# A nanobody against a ParB/Sulfiredoxin domain protein

The surface this nanobody covers, on a ParB/Sulfiredoxin domain-containing protein from Bacteroidota, joins a hydrophobic helical patch to strands and loops edged with acidic residues.

Target: MELSLEEIEDRFNRIGKKTEKDKKHEEIFQAFELSTHKAVIPLWHTENKDIDLKKQSNDVPEIFCGVGFTILQNIDIEMLFTKIDVGNSEMFIEKELYNTSLLGEKISEIINHWENNEKLIPPTITINEINSERPLFPTDGKHRINVAHYFGATRIPILVYNQELKKVKEILL

Starting nanobody: QVQLVETGGGLVQPGGSLRLSCTASGFTSGIIRMTWYRQAPGKQRELVAVIIIPDDTTNYTDSVRGRFTISRDNTKNMVYLQMNSLKPEDTAVYYCNVNRGDSWGQGTQVTVSS

A model of the two together, with the target as the first chain:
């Protein structure tokens, strides 16, 4: 069964009502399909006081309390790509930031934030002991890394838990 | 000082199941990672499974993926390793670890006898 994008949208509209978020996603996605999208500048929170890790999880366990983190500034994004393990997923090709996966809404959300000059939390990078050739793992922010790279970022901040800071620096710096 | 206690090992037939438990105490900083390792006689200690807190991101070495499940109790500093479809090559002493630290418990012996 092959449906055009317009036919899919018509079915969605008839089954349920679109939210403002859905409309914004479709607007941004269509701009990419038509090659009329705006360039955006990735913006990040760069200070610890602006980041609340407890809000990133539905249930923060007591044993996590007291965990500190450090933001490493100006990490070379291409070097980061050589060290992170994203499973079978490859980083998206710049011209095809969107694909047929369910990632499209997350990508649009990131672009919308940056179009409005809103800062996002840096990706969280942890040690991956399972794959020595890809010794880092993004526990959060894989989509943000991809979108930043697509829009030409060469350096980004990353968030690292203090318990892993020394080892992550050894890998990246 | 950190103390790690592993329990739940035993002798089991191939295809059987075991559930290992690990309790961590004495830590002076928060826990972001709990890991199961194993060591078979004459071999080096190898990673089995990891859980990253707070979002419970998990990962496994390829030899156990789909058979073993790491989990934790949200209200306790305990981590579990559910081991299903056990094979003789899973025979080892299993150890848990916190934050990739230097502290180790005595481990718990798992023996899968054909």
């Amino acid at each position: 069964m092959e449906l055009s994008l317009e036919e899919i949208e018509d079915r969605f509209n008839r089954i349920g009502k679109k939210t403002e978020k859905d409309k914004k996603h479709e607007e941004i996605f269509q701009a990419f399909e038509l090659s009329t999208h705006k360039a955006v500048i990735p913006l990040w929170h760069t200070e610890n006081k602006d980041i609340d890790l407890k809000k990133q999880s539905n249930d923060v366990p007591e044993i996590f309390c007291g965990v500190g983190f450090t933001i490493l500034q100006n990490i070379d994004i291409e070097m980061l790509f050589t060290k992170i393990d994203v499973g079978n997923s490859e980083m998206f090709i710049e011209k095809e930031l969107y694909n047929t996966s369910l990632l499209g809404e997350k990508i649009s959300e990131i672009i919308n934030h940056w179009e409005n000059n809103e800062k996002l939390i840096p990706p969280t990078i942890t040690i991956n002991e399972i794959n020595s050739e890809r010794p880092l793992f993004p526990t959060d922010g894989k989509h943000r890394i991809n979108v930043a790279h697509y829009f030409g970022a060469t350096r980004i901040p990353i968030l690292v838990y203090n318990q892993e800071l020394k080892k992550v620096k050894e890998i990246l710096l | 000082q950190v103390q790690l206690v592993e329990t739940g090992g035993g002798l089991v037939q191939p295809g059987g199941s075991l559930r290992l438990s690990c309790t961590a105490s004495g830590f002076t900083s928060g826990i972001i990672r709990m890991t199961w390792y194993r060591q078979a006689p004459g071999k080096q200690r190898e990673l089995v499974a990891v859980i990253i807190i707070p979002d419970d991101t998990t990962n496994y070495t390829d030899s156990v993926r789909g058979r073993f499940t790491i989990s934790r109790d949200n209200t306790k500093n305990m981590v579990y390793l559910q081991m299903n479809s056990l094979k003789p090559e899973d025979t080892a002493v299993y150890y848990c670890n916190v934050n990739r630290g230097d502290s180790w418990g005595q481990g718990t012996q798992v023996t899968v006898s054909s």

Numbering is sequential along each chain, not by an antibody scheme. The nanobody's CDR1 lies against target I63, F64 and Q163, CDR2 stretches from target P61 to F137 and T139, and CDR3 meets target E129. All structures and binding effects here are computed and would need testing at the bench. Each design changes nanobody residues in the parent, the best design so far.

1. G30→T with I32→L, both in CDR1, is predicted to destabilize the complex greatly. In the parent, G30's backbone hydrogen-bonds to target Q163, and I32 packs against target F64, V67, Y161 and E164. The variant has no reliable pose, so either the added side chain or the reshaped one could be responsible.

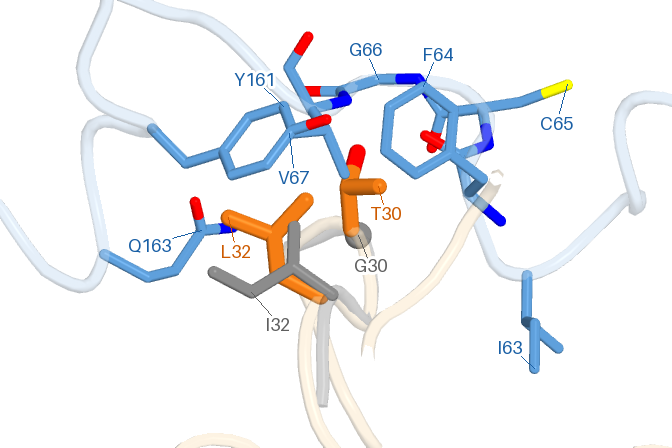
G30→T and I32→L overlaid on the parent's pose near target I63, F64, V67 and Q163, with old side chains gray, new ones orange and target residues blue. These views use one predicted model apiece and draw its polar contacts as dashes; the text follows the consensus of the predictions, so the two can differ.

2. With P54→I in CDR2 and R100→W in CDR3, predicted affinity falls. P54 rests on target S57 and F64, while R100 forms a salt bridge with target E129. The pair removes both a rigid ring and a charge, and the modelled pose is too uncertain to say which matters.

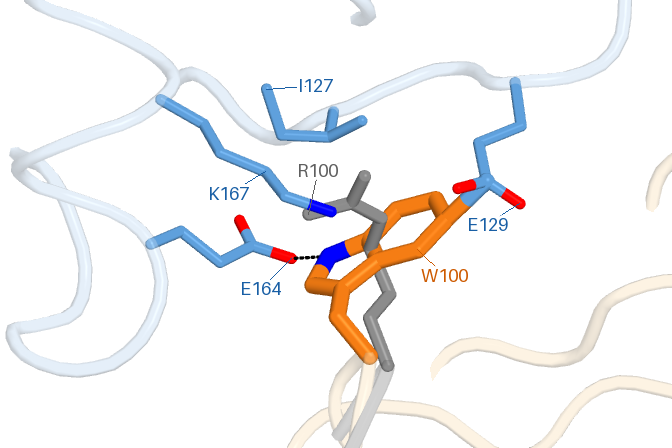
R100→W beside target I127, E129, E164 and K167.

3. I31→V with I53→F gives a better predicted binder, which becomes the parent. V31 keeps the packing and backbone-to-backbone hydrogen bond with target I63. F53 still covers target P61, I63 and F64, and its backbone gains a hydrogen bond to Y161. An aromatic ring plausibly suits this nonpolar patch, though neither change is tested alone. Nearby, nanobody D55 now sits close to the like-charged target D140.

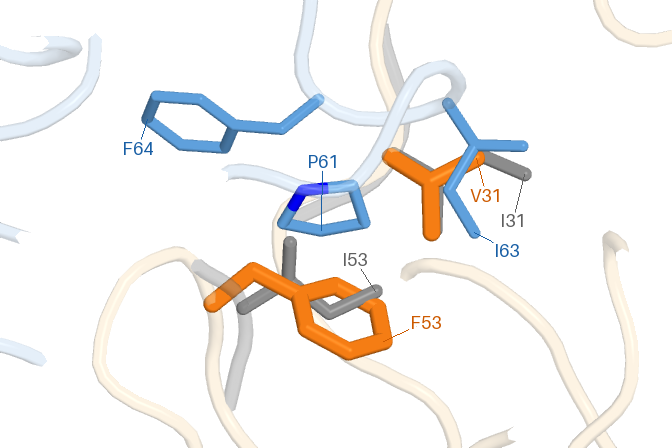
I31→V and I53→F against target P61, I63 and F64.

4. Predicted affinity rises with I32→V and T57→V, and both carry forward. V32 retains target V67, Y161 and Q163 but lets go of E164. V57 packs on target F137 and T139, without threonine's hydrogen bond to the T139 backbone, and nanobody F53 loses its bond to target Y161. These losses don't explain the gain, though valine may suit the nonpolar F137 ring.

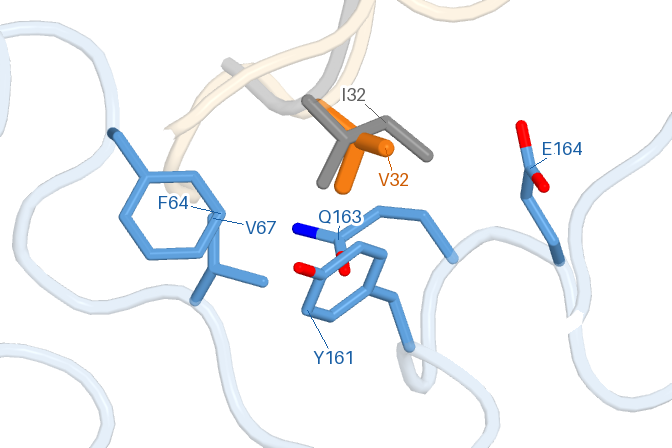
I32→V among target F64, V67, Y161, Q163 and E164.

5. V31→Y is predicted to be very harmful. V31 lies against target I63 with the two backbones hydrogen-bonded, and the variant finds no convincing placement. Isoleucine and valine both fit here, so tyrosine is probably too bulky for such a close approach.

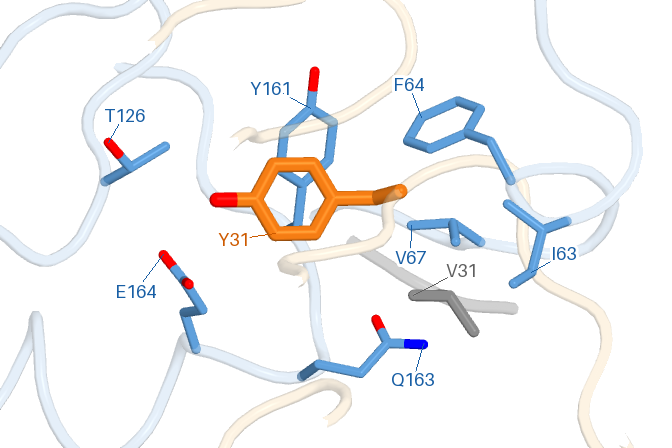
V31→Y overlaid on the parent's pose near target I63, F64 and V67.

6. M34→Y with R100→G makes a much poorer predicted binder, with no dependable pose. M34 only grazes target I63, whereas R100 lies on target I127 and pairs with E129. Glycine removes those side-chain contacts, and tyrosine may crowd the base of CDR1; the effects cannot be separated.

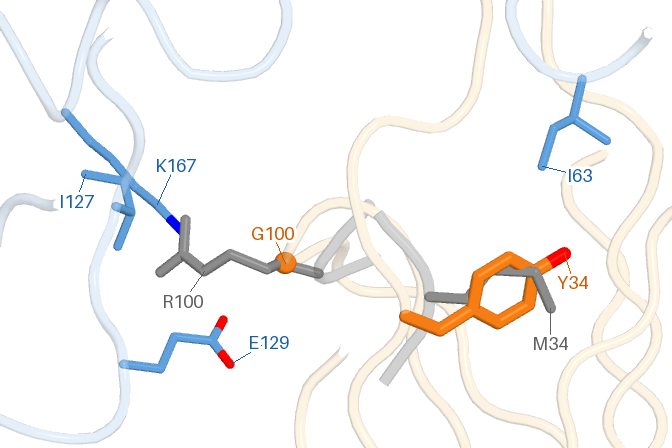
M34→Y and R100→G with target I63, I127 and E129.

7. G30→S alone sends predicted affinity sharply down. The parent's hydrogen bond to target Q163 uses the backbone, which serine also has, yet no clear binding position emerges. The loop may need a conformation that favors glycine, or lack room for even a small side chain. That could also account for design 1.

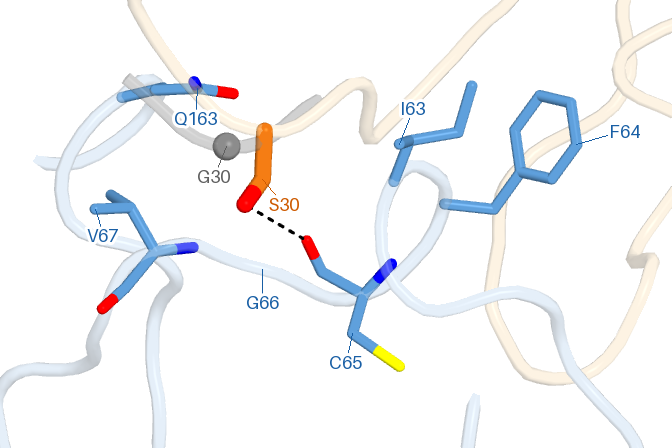
G30→S near target I63, F64, C65, G66 and Q163.

8. R100→T is predicted to be harmless but no real gain, so the parent stays. Threonine trades the salt bridge and packing on target I127 and E129 for a hydrogen bond to E129, while nanobody F53 regains its bond to target Y161. A positive charge appears dispensable here.

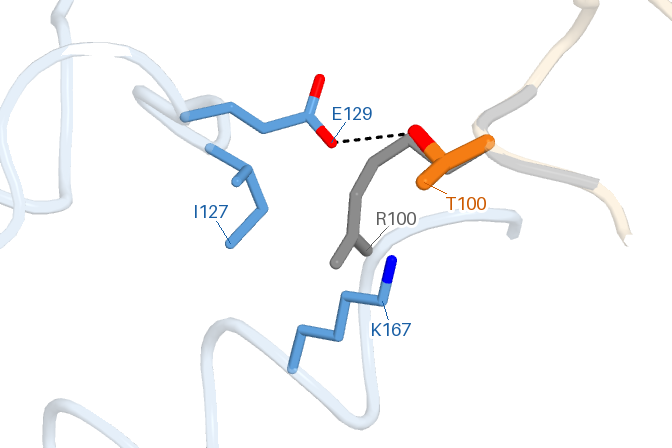
R100→T beside target I127, E129 and K167.

9. V31→I with V57→D is predicted to destabilize the complex severely, leaving its arrangement uncertain. Isoleucine already sat against target I63 in the starting design, which makes aspartate the likelier cause. It would put a charge, costly to strip of water, where valine packs on target F137 and T139.

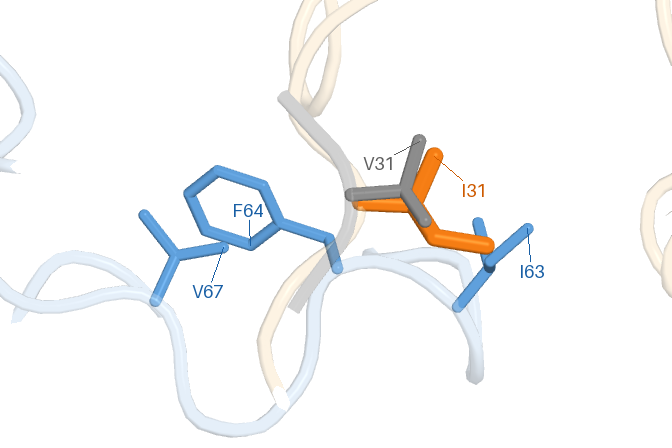
V31→I overlaid on the parent's pose near target I63, F64 and V67.

10. Combining G30→D and P54→I yields a far poorer predicted binder without a trustworthy pose. The change at 30 again replaces the glycine bonded to target Q163, which may be enough alone. P54 packs on target V60 and F64, but as in design 2, its contribution is not isolated.

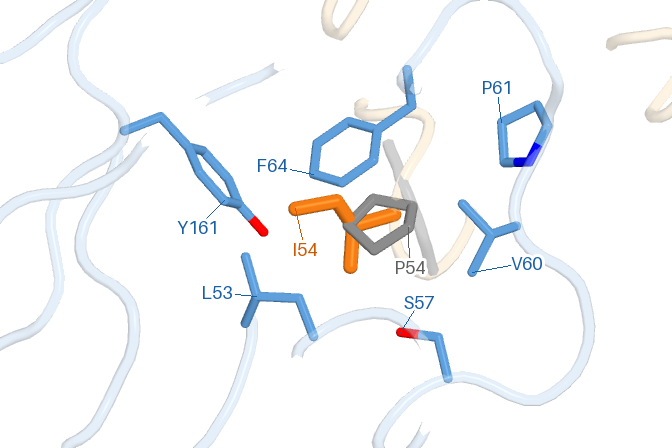
P54→I overlaid on the parent's pose near target S57, V60, P61 and F64.

11. Predicted affinity drops steeply with R33→S and I52→L. R33 packs on target I127, hydrogen-bonds to its backbone and forms a salt bridge with E164; serine is too short to span these. Leucine also alters the shape that I52 presents to target T126 and T139. With no credible pose, neither change can be singled out.

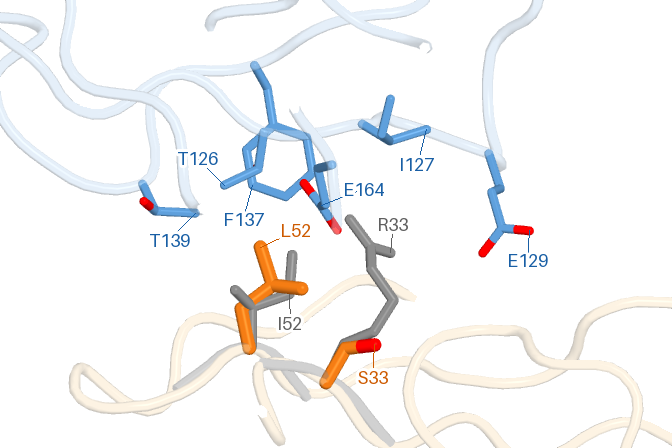
R33→S and I52→L overlaid on the parent's pose near target T126, I127, T139 and E164.

12. G30→N with R33→Y is predicted to be strongly harmful, and the binding position is unresolved. Tyrosine cannot replace arginine's charge pairing with target E164. But the glycine next to target Q163 is gone too, so this says little about position 33 itself.

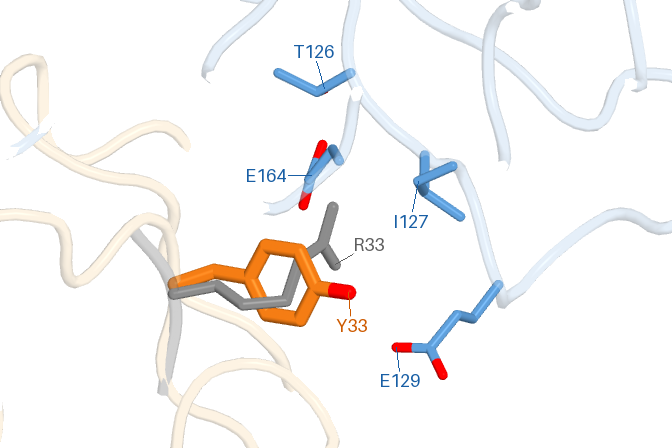
R33→Y overlaid on the parent's pose near target T126, I127, E129 and E164.

13. S29→F, in CDR1, is predicted to destabilize the complex markedly. S29 just brushes target Q163, and the variant has no settled pose. So light a contact doesn't explain the loss; perhaps the large ring disturbs the loop beside nanobody G30.

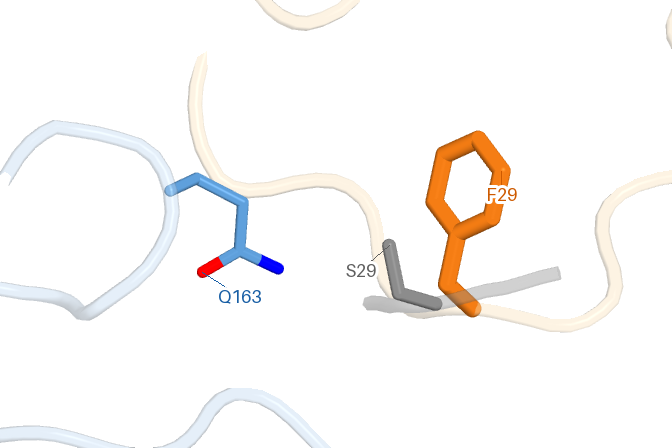
S29→F overlaid on the parent's pose beside target Q163.

14. D55→Y, in CDR2, produces a much poorer predicted binder. D55 makes only glancing contact with target S57 and T139, while tyrosine packs on Q56 and D140. Nanobody F53 regains its bond to target Y161 and nanobody R72 reaches F64, but F53 leaves target P61 and I63, and nanobody P54 leaves F64. The ring seems to pull CDR2 off the hydrophobic patch.

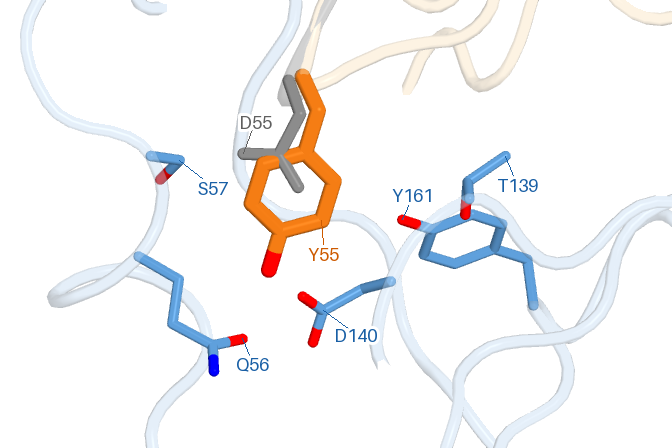
D55→Y among target Q56, S57, T139 and D140.

15. With D55→P, predicted affinity falls a long way, and no firm pose remains. Proline removes the negative charge near target D140, but it also restricts the backbone directly after nanobody P54. Two consecutive prolines may distort the loop.

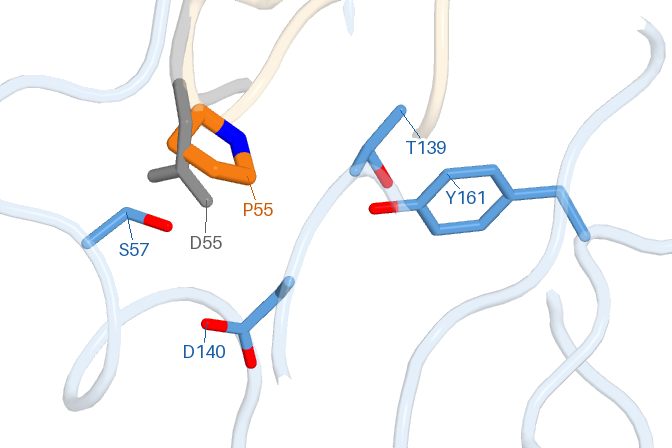
D55→P overlaid on the parent's pose near target S57, T139 and D140.

16. D55→N is predicted to stabilize the complex and joins the parent. Asparagine hydrogen-bonds to the backbone of target T139, which aspartate hardly touched, and nanobody F53 recovers its bond to target Y161. The amide keeps aspartate's size, can donate a hydrogen bond and probably relieves repulsion from target D140. Given tyrosine and proline, removing the charge is not sufficient.

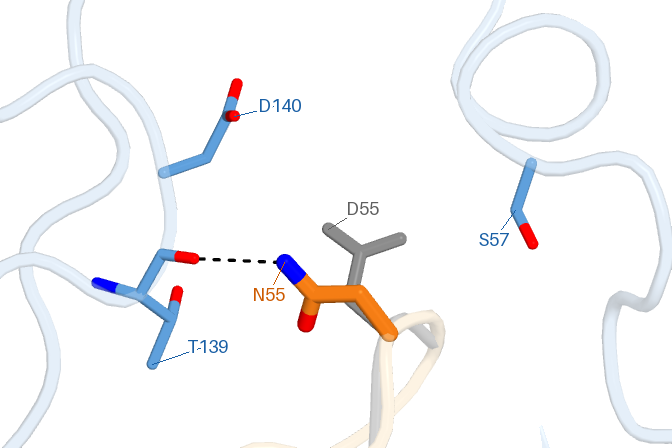
D55→N beside target S57, T139 and D140.

17. R100→I is predicted to be helpful and is kept. Isoleucine gives up the salt bridge to target E129 but still packs on I127 and E129. Since threonine lost that packing and merely broke even, a compact nonpolar contact may be worth more here than the charge.

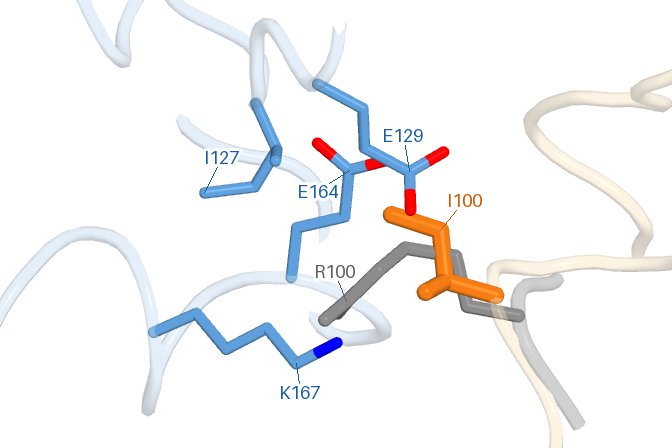
R100→I beside target I127, E129, E164 and K167.

Design 17 is the best overall and a far better predicted binder than the start, with a confidently modelled interface. It carries I31→V, I32→V, I53→F, D55→N, T57→V and R100→I.

Final nanobody: QVQLVETGGGLVQPGGSLRLSCTASGFTSGVVRMTWYRQAPGKQRELVAVIIFPNDVTNYTDSVRGRFTISRDNTKNMVYLQMNSLKPEDTAVYYCNVNIGDSWGQGTQVTVSS

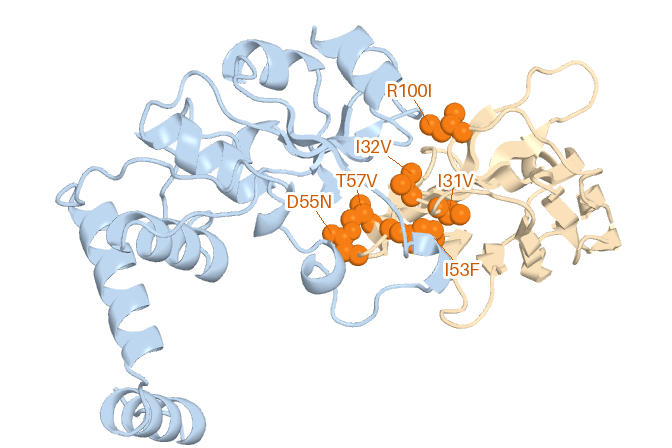
The final complex, with the target pale blue, the nanobody pale orange and side chains that differ from the start as orange spheres.

## What this target wants

The predictions favor a compact CDR1: serine at nanobody position 29 and glycine at 30 beside target Q163, valine at 31 against I63, and valine at 32 against V67 and Y161. In CDR2, they favor nonpolar cover, with F53 and P54 on the patch around target F64, I52 on T126 and T139, and V57 on F137. Support for the individual choices at 31, 32, 52, 53, 54 and 57 comes largely from paired changes.

Near the target's acidic residues, the preferred chemistry depends on position. Nanobody R33 retains its salt bridge to target E164, though it is never changed alone. Position 55 does best with a small neutral amide bonded to the target T139 backbone, and position 100 with isoleucine against target I127 and E129. Untested framework residues complete the interface: Y37, L47, R72, N74 and N77.

The predictions argue against replacing G30, placing large rings at 29, 31 or 55, using proline at 55 and, less certainly, putting a negative charge at 57. New contacts at the edge appear to be a poor trade if they cost the packing on target P61, I63 and F64.